H115 is the residue to picture first. This histidine sits on a helix of the target, and A112 and L116 share its face, so a binder that lies across it meets an aromatic ring, a small side chain and a greasy one together. Charge surrounds that patch. R97, R108, K109 and R113 are positive, while E120 and D123, further along, are negative, as is D103 in a nearby loop.

The target is a J domain-containing protein from an Armatimonadota bacterium, and the sequence used may be only one domain of it.

Target sequence: MSTARRAYNLLRAYINREWERLESVFRADAERELEESLSPTAVPAPPQTSDQSERTDVETSEQERRLQEAYRVLGLNRDASLTDLKRAYRRLSERSRPTNFPDGSEERKRAARIHLKVQEAYDTLLPVLDARMRRFKSLDLD

The binder is a nanobody, a single antibody domain that reaches its target mostly through three loops, CDR1, CDR2 and CDR3. Its residues are numbered straight along the chain, not by an antibody scheme.

Starting design: DVQLQASGGGSVQAGGSLRLSCVASQNIDDEYSIGWYRQVPGSQRERVALIYAQIIIYAGSVEGRFTISRDNAKNSIYLQMNNLKPEDSAVYYCRAYDDNIYWGQGTQVTVSS

Folding the sequences together gives this model.
Amino acid sequence: MSTARRAYNLLRAYINREWERLESVFRADAERELEESLSPTAVPAPPQTSDQSERTDVETSEQERRLQEAYRVLGLNRDASLTDLKRAYRRLSERSRPTNFPDGSEERKRAARIHLKVQEAYDTLLPVLDARMRRFKSLDLD
Amino acid sequence: DVQLQASGGGSVQAGGSLRLSCVASQNIDDEYSIGWYRQVPGSQRERVALIYAQIIIYAGSVEGRFTISRDNAKNSIYLQMNNLKPEDSAVYYCRAYDDNIYWGQGTQVTVSS
């Protein structure tokens, strides 16, 4: 088996593994959303004191869901550093580059979709982790 | 380093059509995700349409009305905008991405009622 073919087989195996991992992430999120929409425990919370608090709660919950998804897409836990974020992004984006796969192949299409999800996750987390790092530095008086 | 030049904006009545063009300074192939974003003053830019390899993605608000296309011989991408609505009024930008972000100059689209 040629060196070029062996290298391609490794990338293909990587993409298939990442595709399965991302499918699992999105399947778990879809099942949770379905269970929440069907749950009889969706009894109204105590009476609300302000219309603004309802909008804030919805936006915060939606933003938290996007953050959780972004961490899962990049394979990071919630205590990941900015350096961890950049390293994960570089690794995933390089391996999921569509031009690593033959033109017109299903692998190229999968790689493109993975790379877009990785970019979106990175764009979501970058400002959050950058702001967190700056906040910690300003509070660190040691 | 990729330079992008967007054009084709203008004023049109609701229901009308416009075609935006974006010319790249070099060949744009499947190494790039490339597409159109738009911005209303006071808001962040939002993605309108994107091509990456053979994947095309539209914002839900424009799907069925807008069509993105590519002409590799001219290093160009296009956005055909049909059945325009006042809410489509914005500054439109083309963007290319290959781990670096390249923005074109904005072109104004104004749709009057």
């Amino acid at each position: 088996m040629s060196t070029a073919r062996r290298a391609y087989n490794l990338l293909r195996a990587y993409i298939n593994r990442e595709w399965e991992r991302l499918e699992s992430v999105f399947r778990a999120d879809a099942e949770r959303e379905l269970e929440e929409s069907l749950s009889p425990t969706a009894v109204p919370a105590p009476p609300q004191t302000s219309d603004q608090s309802e909008r804030t709660d919805v936006e915060t919950s939606e933003q938290e869901r996007r953050l959780q998804e972004a961490y899962r897409v990049l394979g990071l836990n919630r205590d990941a550093s900015l350096t961890d974020l950049k390293r994960a992004y570089r690794r995933l984006s390089e391996r999921s580059r569509p031009t690593n796969f033959p033109d017109g192949s299903e692998e190229r299409k999968r790689a493109a979709r993975i790379h877009l999800k990785v970019q979106e996750a990175y764009d979501t987390l970058l400002p959050v982790l950058d702001a967190r790092m700056r906040r910690f530095k300003s509070l660190d008086l040691d | 380093d990729v330079q992008l030049q967007a054009s084709g904006g203008g004023s049109v009545q609701a229901g009308g059509s416009l075609r935006l063009s974006c010319v790249a300074s070099q060949n744009i192939d499947d190494e790039y995700s490339i597409g159109w974003y738009r911005q209303v003053p006071g808001s962040q830019r939002e993605r309108v349409a994107l091509i990456y390899a053979q994947i095309i993605i539209y914002a839900g608000s424009v799907e069925g009305r807008f069509t993105i296309s590519r002409d590799n011989a001219k290093n160009s991408i296009y956005l055909q905008m049909n059945n325009l609505k006042p809410e489509d009024s914005a500054v439109y930008y083309c963007r290319a991405y290959d781990d670096n972000i390249y923005w074109g100059q904005g072109t104004q689209v104004t749709v009057s009622s």

Structures and binding effects alike were computed with a structure prediction model; none was measured.

In the starting model, CDR2 covered the helix. Y52 lay against P98, A112, H115 and L116 and hydrogen-bonded to H115, L50 also met L116, A53 touched P98, and I55 sat on K109, A112 and R113. Charged pairs framed this core: D30 in CDR1 with R108, framework R47 with E120, and D99 in CDR3 with R97. D30 also lay near D103, a like charge. Y97 in CDR3 hydrogen-bonded to Y89 and rested on Q119.

Trial 1 made two changes, I57L in CDR2 and Y97L in CDR3. I57 had only a marginal contact with L116, while Y97 held the hydrogen bond to Y89 and the packing on Q119. The pair underperformed the starting design in silico by a plain margin, so the start remained the running best. The model gave no reliable placement for the variant, so its new contacts can't be read. One likely factor is that leucine can't form a side-chain hydrogen bond to Y89.

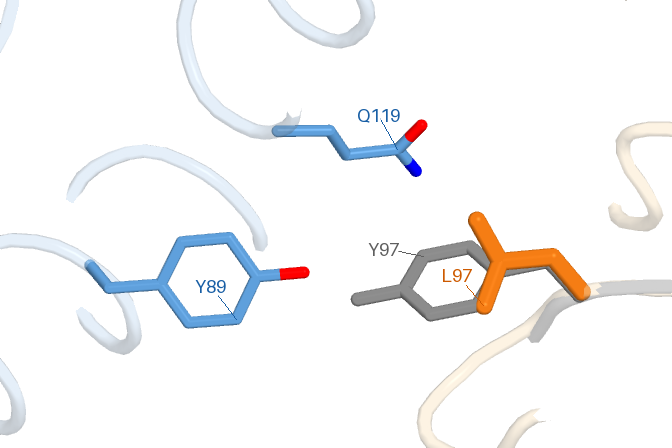
Y97L, with the old side chain in gray, the new one in orange and target residues Y89 and Q119 in blue, the variant laid onto the earlier design's pose. Here and below, any dashes link polar atoms that lie close in one sampled model; the text goes by what most predictions agree on, which may be fewer bonds.

Trial 2 worked within CDR2, with Y52R and I55Y. Y52 was the broad contact over P98, A112, H115 and L116, and I55 filled the space beside K109, A112 and R113. Together the changes were predicted to impair binding severely, and the starting design stayed in place. Again the model offered no trustworthy interface. Arginine at 52 would bring a positive charge to a mostly nonpolar patch with several basic neighbors, which probably hurt, though the trial can't separate it from the larger ring at 55.

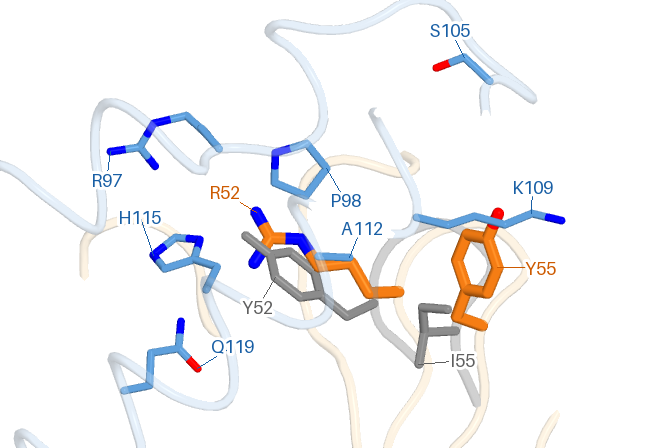
Y52R and I55Y near P98, K109, A112 and H115, with the variant laid onto the earlier design's pose.

Trial 3 paired Q54E with I55Q, neighbors in CDR2. Q54 sat at the edge, with slight contacts to D103, G104 and K109; I55 packed against K109, A112 and R113. The predicted effect was strongly negative, and the running best did not change. No dependable contacts came out of the model. A plausible reason is that glutamine, being polar, is a poorer partner than isoleucine for A112 and the carbon chains of K109 and R113.

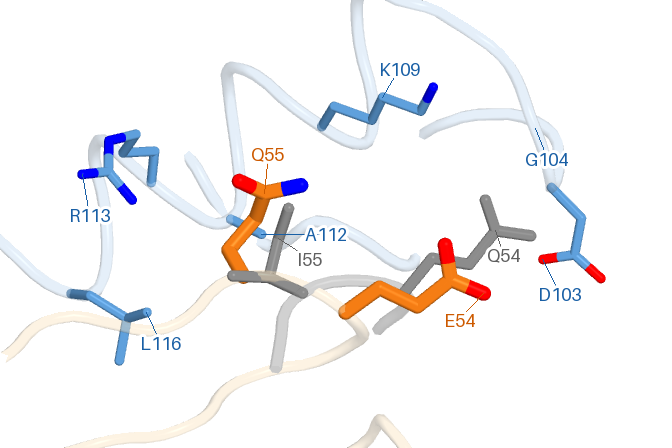
Q54E and I55Q beside D103, G104, K109, A112 and R113.

Trial 4 joined E31W in CDR1 to Q54Y in CDR2. E31 only grazed T99, and Q54 had its light contacts with D103, G104 and K109. Despite those modest starting roles, the double change fell far behind in silico, and the starting design was kept. Two larger aromatic side chains may have been too bulky for the edges of this interface. With no confident arrangement to inspect, that remains a guess, and either change could be the main culprit.

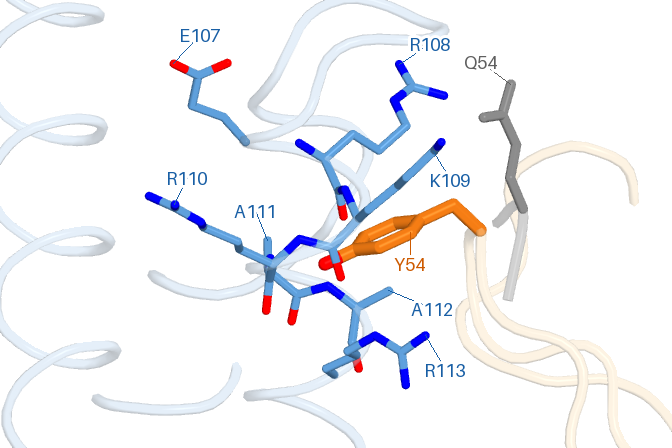
Q54Y near R108, K109, A112 and R113, with the variant laid onto the earlier design's pose.

Trial 5 combined I57T in CDR2 with D99P in CDR3. I57 touched L116 lightly; D99 formed the salt bridge with R97. This version was predicted to weaken binding by a large margin, and it was not carried forward. The modelled complex was too uncertain to show what replaced the old contacts. Proline has no charge to offer R97, so losing that pairing is a reasonable suspect.

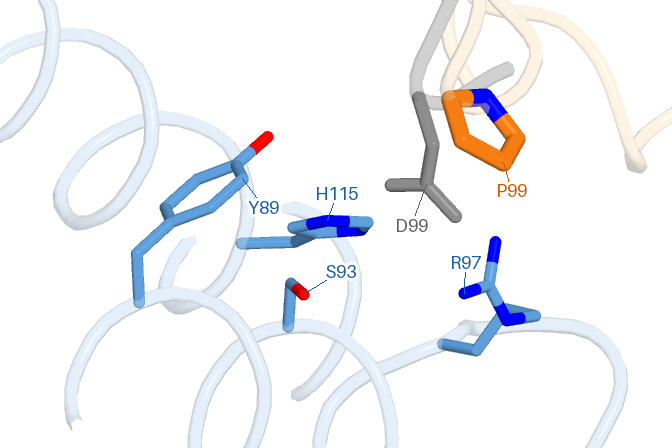
D99P near Y89, S93, R97 and H115, with the variant laid onto the earlier design's pose.

Trial 6 tested Q54E alongside D99F. The first position had slight contacts with D103, G104 and K109, and the second had the salt bridge to R97. The result underperformed the starting design plainly, though not drastically, and the start held its place. This time the new contacts were visible. E54 hydrogen-bonded to the backbone of G104 but sat near D103, another negative charge, while F99 packed on R90 and E94. The new packing apparently did not make up for the lost charge pair and the added like-charge contact, though their shares can't be told apart.

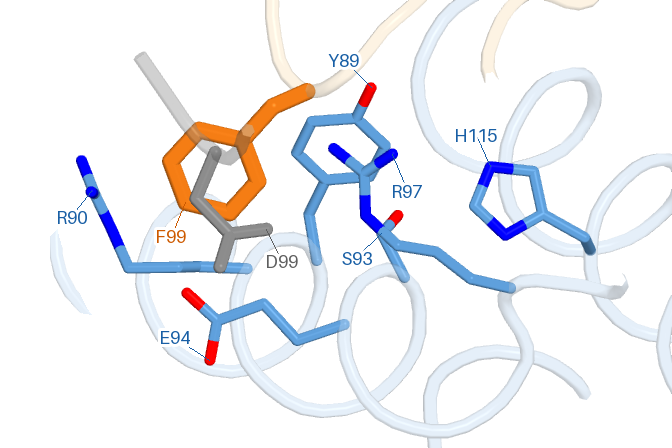
D99F with target residues Y89, R90, E94 and R97.

Trial 7 brought together I55G and Y97L. I55 supplied packing on K109, A112 and R113, and Y97 supplied the Y89 hydrogen bond and contact with Q119. In silico the pair did far worse than the starting design, which stayed the running best. The model did not commit to a binding arrangement. Glycine has no side chain to cover the helix, and leucine can't replace tyrosine's hydrogen bond, so both changes probably removed something useful.

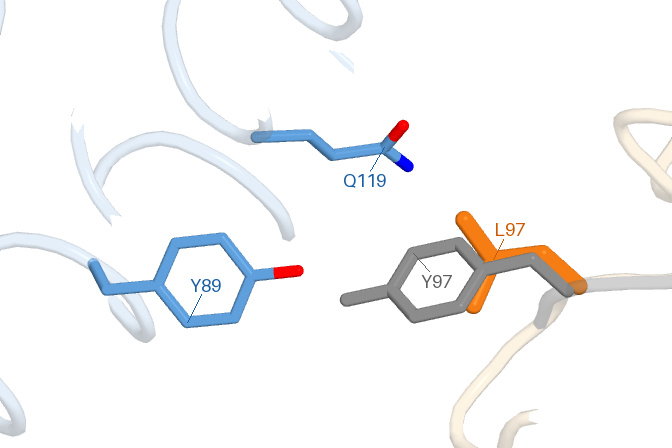
Y97L beside Y89 and Q119, with the variant laid onto the earlier design's pose.

Trial 8 placed aspartate at two CDR2 positions, Y52D and I55D. Y52 covered P98, A112, H115 and L116, with a hydrogen bond to H115, and I55 packed on K109, A112 and R113. The predicted loss was large, and the start was retained. One might expect aspartate to suit the nearby lysine and arginine, but no confident interface showed such pairing. The likelier story is that two small, charged side chains gave up too much nonpolar coverage.

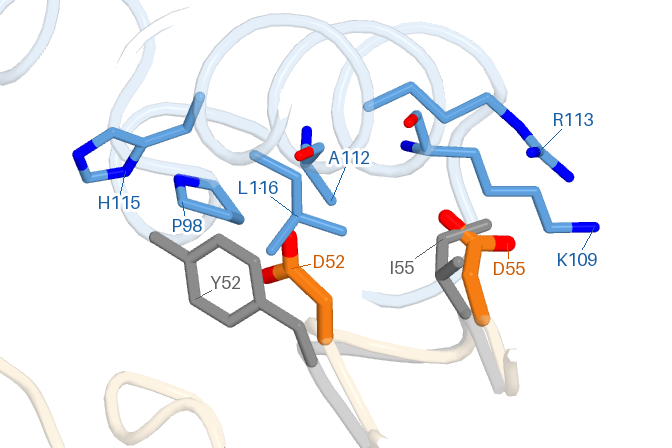
Y52D and I55D near P98, K109, A112, R113, H115 and L116, with the variant laid onto the earlier design's pose.

Trial 9 coupled S33N in CDR1 with Y97R in CDR3. S33 had only a faint contact with Q119, and Y97 had its hydrogen bond to Y89 and its packing on Q119. The double change was predicted to strengthen binding by a large margin, and it became the running best. N33 now packed on L116 and hydrogen-bonded to Q119. R97 kept the contact with Q119 and formed a salt bridge with D123, giving up the Y89 bond. Opposite charges meeting at D123 offer a sensible explanation, but N33 gained contacts too, and the trial doesn't divide the credit.

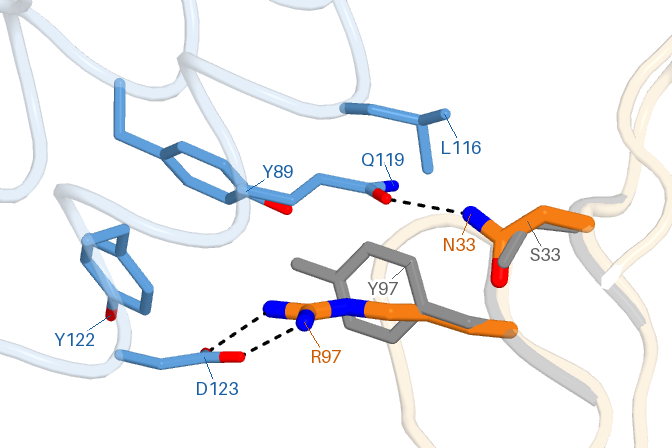
S33N and Y97R near Y89, L116, Q119 and D123, with the old binder laid onto the new pose.

Trial 10 started from that new design and made I55V and R97S. I55 now packed on K109 and R113, while R97 held Q119 and the salt bridge to D123. Binding was predicted to suffer badly, so the design from trial 9 stayed the running best. The binder shifted on the target. V55 met R108 and A112, I57 picked up R113, and S97 hydrogen-bonded to Q119, but Y52 lost its bond to H115 and A53 its contact with R108. Serine carries no charge for D123, which probably contributed, along with the rearranged CDR2.

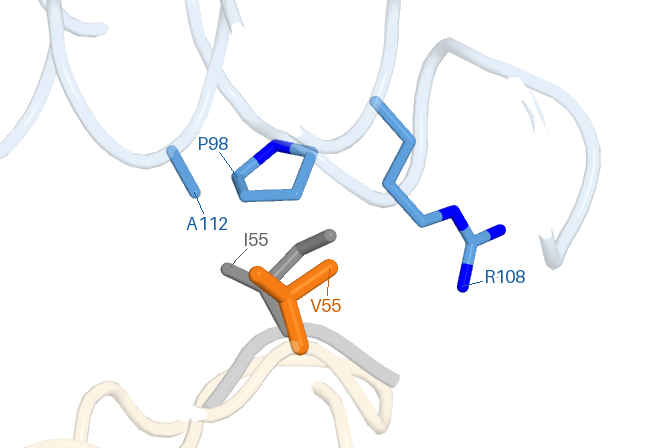
I55V near P98, R108 and A112, with the old binder laid onto the new pose.

Trial 11 changed two adjacent CDR2 residues, Y52Q and A53L. Y52 still spanned P98, A112, H115 and L116 and bonded to H115; A53 packed on R108. The outcome was a steep predicted drop, and neither change was kept. The model found no reliable placement. Glutamine lacks the aromatic surface of tyrosine, and leucine is much bulkier than alanine, so lost packing and crowding are both possible causes.

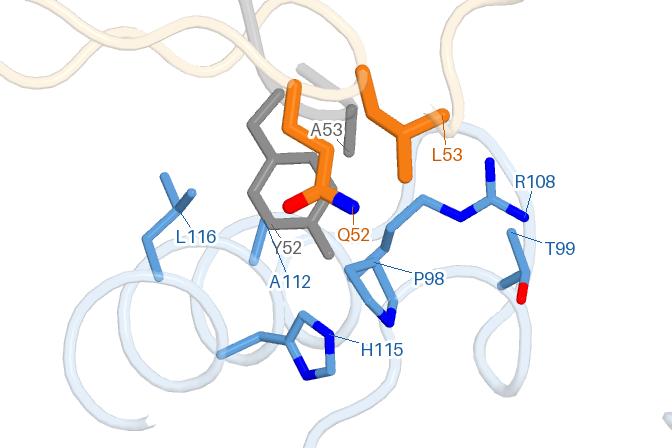
Y52Q and A53L around P98, R108, A112, H115 and L116.

Trial 12 set D30R in CDR1 beside Y52Q in CDR2. D30 paired with R108 while lying near D103, and Y52 had its broad packing and its bond to H115. The combination underperformed the running best by a wide margin, leaving trial 9's design in place. R30 ended up near R108, like charge facing like charge, and Q52 touched only P98. The pose moved as well: R47 and I55 found new packing on L116 and R108, but N33 lost L116. Swapping an attraction for a repulsion at R108 probably hurt, as did the thinner cover over the helix.

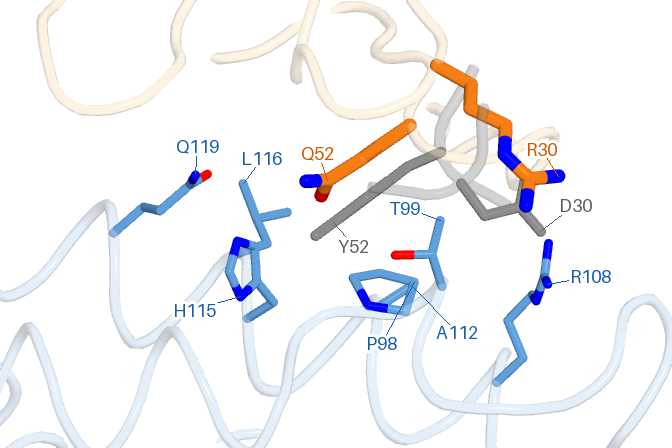
D30R and Y52Q near P98, R108, A112, H115 and L116.

Trial 13 made E31D in CDR1 and Y52L in CDR2. In the running best, E31 packed on T99 and hydrogen-bonded to it, and Y52 had its full set of contacts with P98, A112, H115 and L116, plus the H115 bond. The pair outperformed the running best in silico by a plain margin and was carried forward. D31 packed on R97 and T99 and hydrogen-bonded to both the side chain and the backbone of T99. L52 kept A112, H115 and L116 but lost P98 and the bond to H115, while I55 regained A112 and N33 lost its packing on L116. The fuller contact with T99 is the clearest gain, and leucine suits a greasy patch, but the two effects were not isolated.

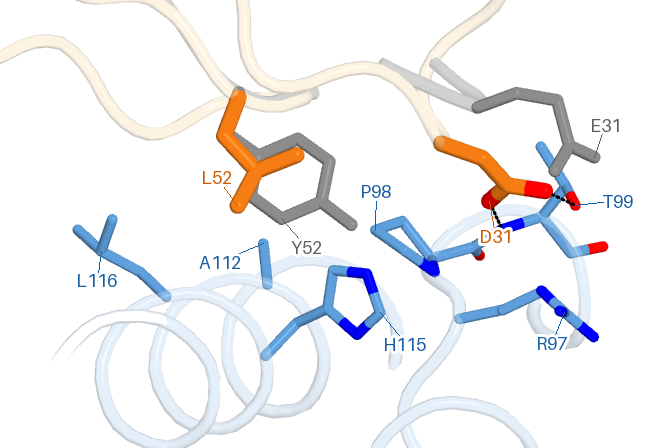
E31D and Y52L near R97, P98, T99, A112, H115 and L116.

Trial 14 built on that design with D29N and D31Y, both in CDR1. D29 brushed T99, and D31 had the packing on R97 and T99 and both hydrogen bonds to T99. The predicted effect was strongly negative, and trial 13's design remained the running best. N29 had no steady contact with the target, and Y31 packed only on R97. The pose shifted and L52 gained P98, which evidently did not compensate. Loss of the bonding to T99 is the likeliest reason.

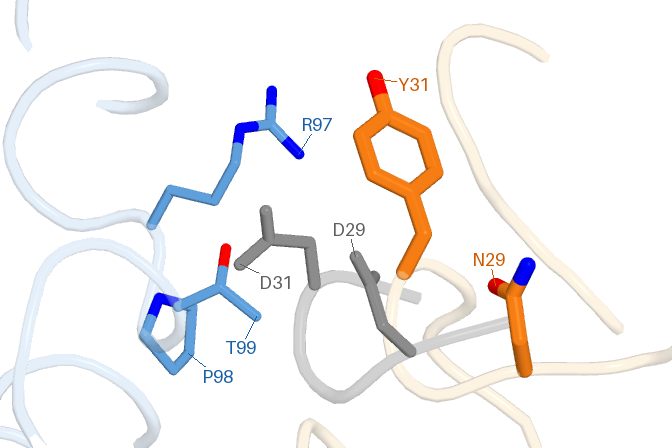
D29N and D31Y near R97, P98 and T99.

Trial 15 tried D31W in CDR1 with L52V in CDR2. D31 held R97 and T99, and L52 packed on A112, H115 and L116. This version was predicted to bind far less well, and it was set aside. No dependable interface emerged. Tryptophan is large and can't reproduce aspartate's bonding to T99, and valine is shorter than leucine, so either or both may have cost contacts.

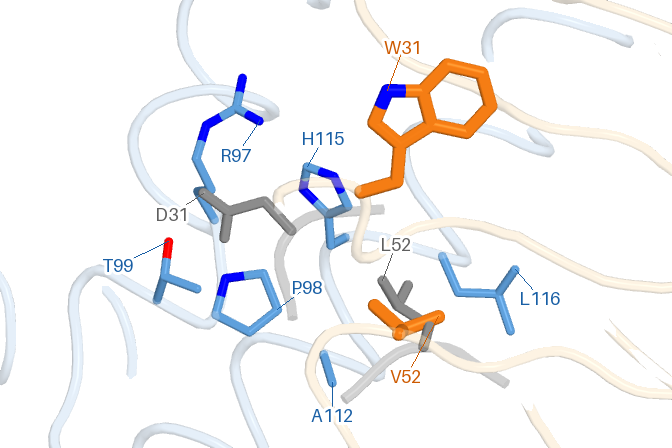
D31W and L52V near R97, T99, A112, H115 and L116.

The best design overall was therefore the one from trial 13. It carries S33N, Y97R, E31D and Y52L, and it is predicted to improve greatly on the start, with a confident modelled interface.

Final design: DVQLQASGGGSVQAGGSLRLSCVASQNIDDDYNIGWYRQVPGSQRERVALILAQIIIYAGSVEGRFTISRDNAKNSIYLQMNNLKPEDSAVYYCRARDDNIYWGQGTQVTVSS

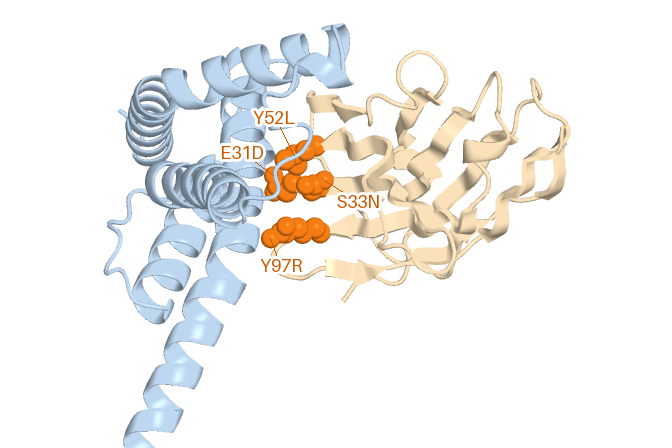
The whole final complex, with the target in pale blue, the binder in pale orange and the side chains that differ from the start as orange spheres.

What does this target want from a binder? The predictions favor nonpolar cover over the helix around A112, H115 and L116. At position 52, leucine and tyrosine both appeared in strong designs, while arginine, aspartate, glutamine and valine appeared only in losing pairs. Position 55 favors isoleucine, since tyrosine, glutamine, glycine, aspartate and valine all came with large predicted losses, though never alone.

Around that core, the predictions favor matched charges and compact polar groups. Arginine at 97 can reach D123; leucine and serine there went with losses. Aspartate at 99 suits R97, and aspartate at 30 suits R108 despite its closeness to D103. At 31, a short acidic side chain fits T99, whereas tyrosine and tryptophan did poorly. Asparagine at 33 offers a hydrogen bond to Q119, though its own share of the gain is unknown.

The things to avoid are charged or small polar side chains over the greasy patch, positive charge facing R108, and bulky aromatics next to T99. Edge positions such as 54 and 57 deserve care too: every change there came with a predicted loss, but always beside another change, so their own effect stays open.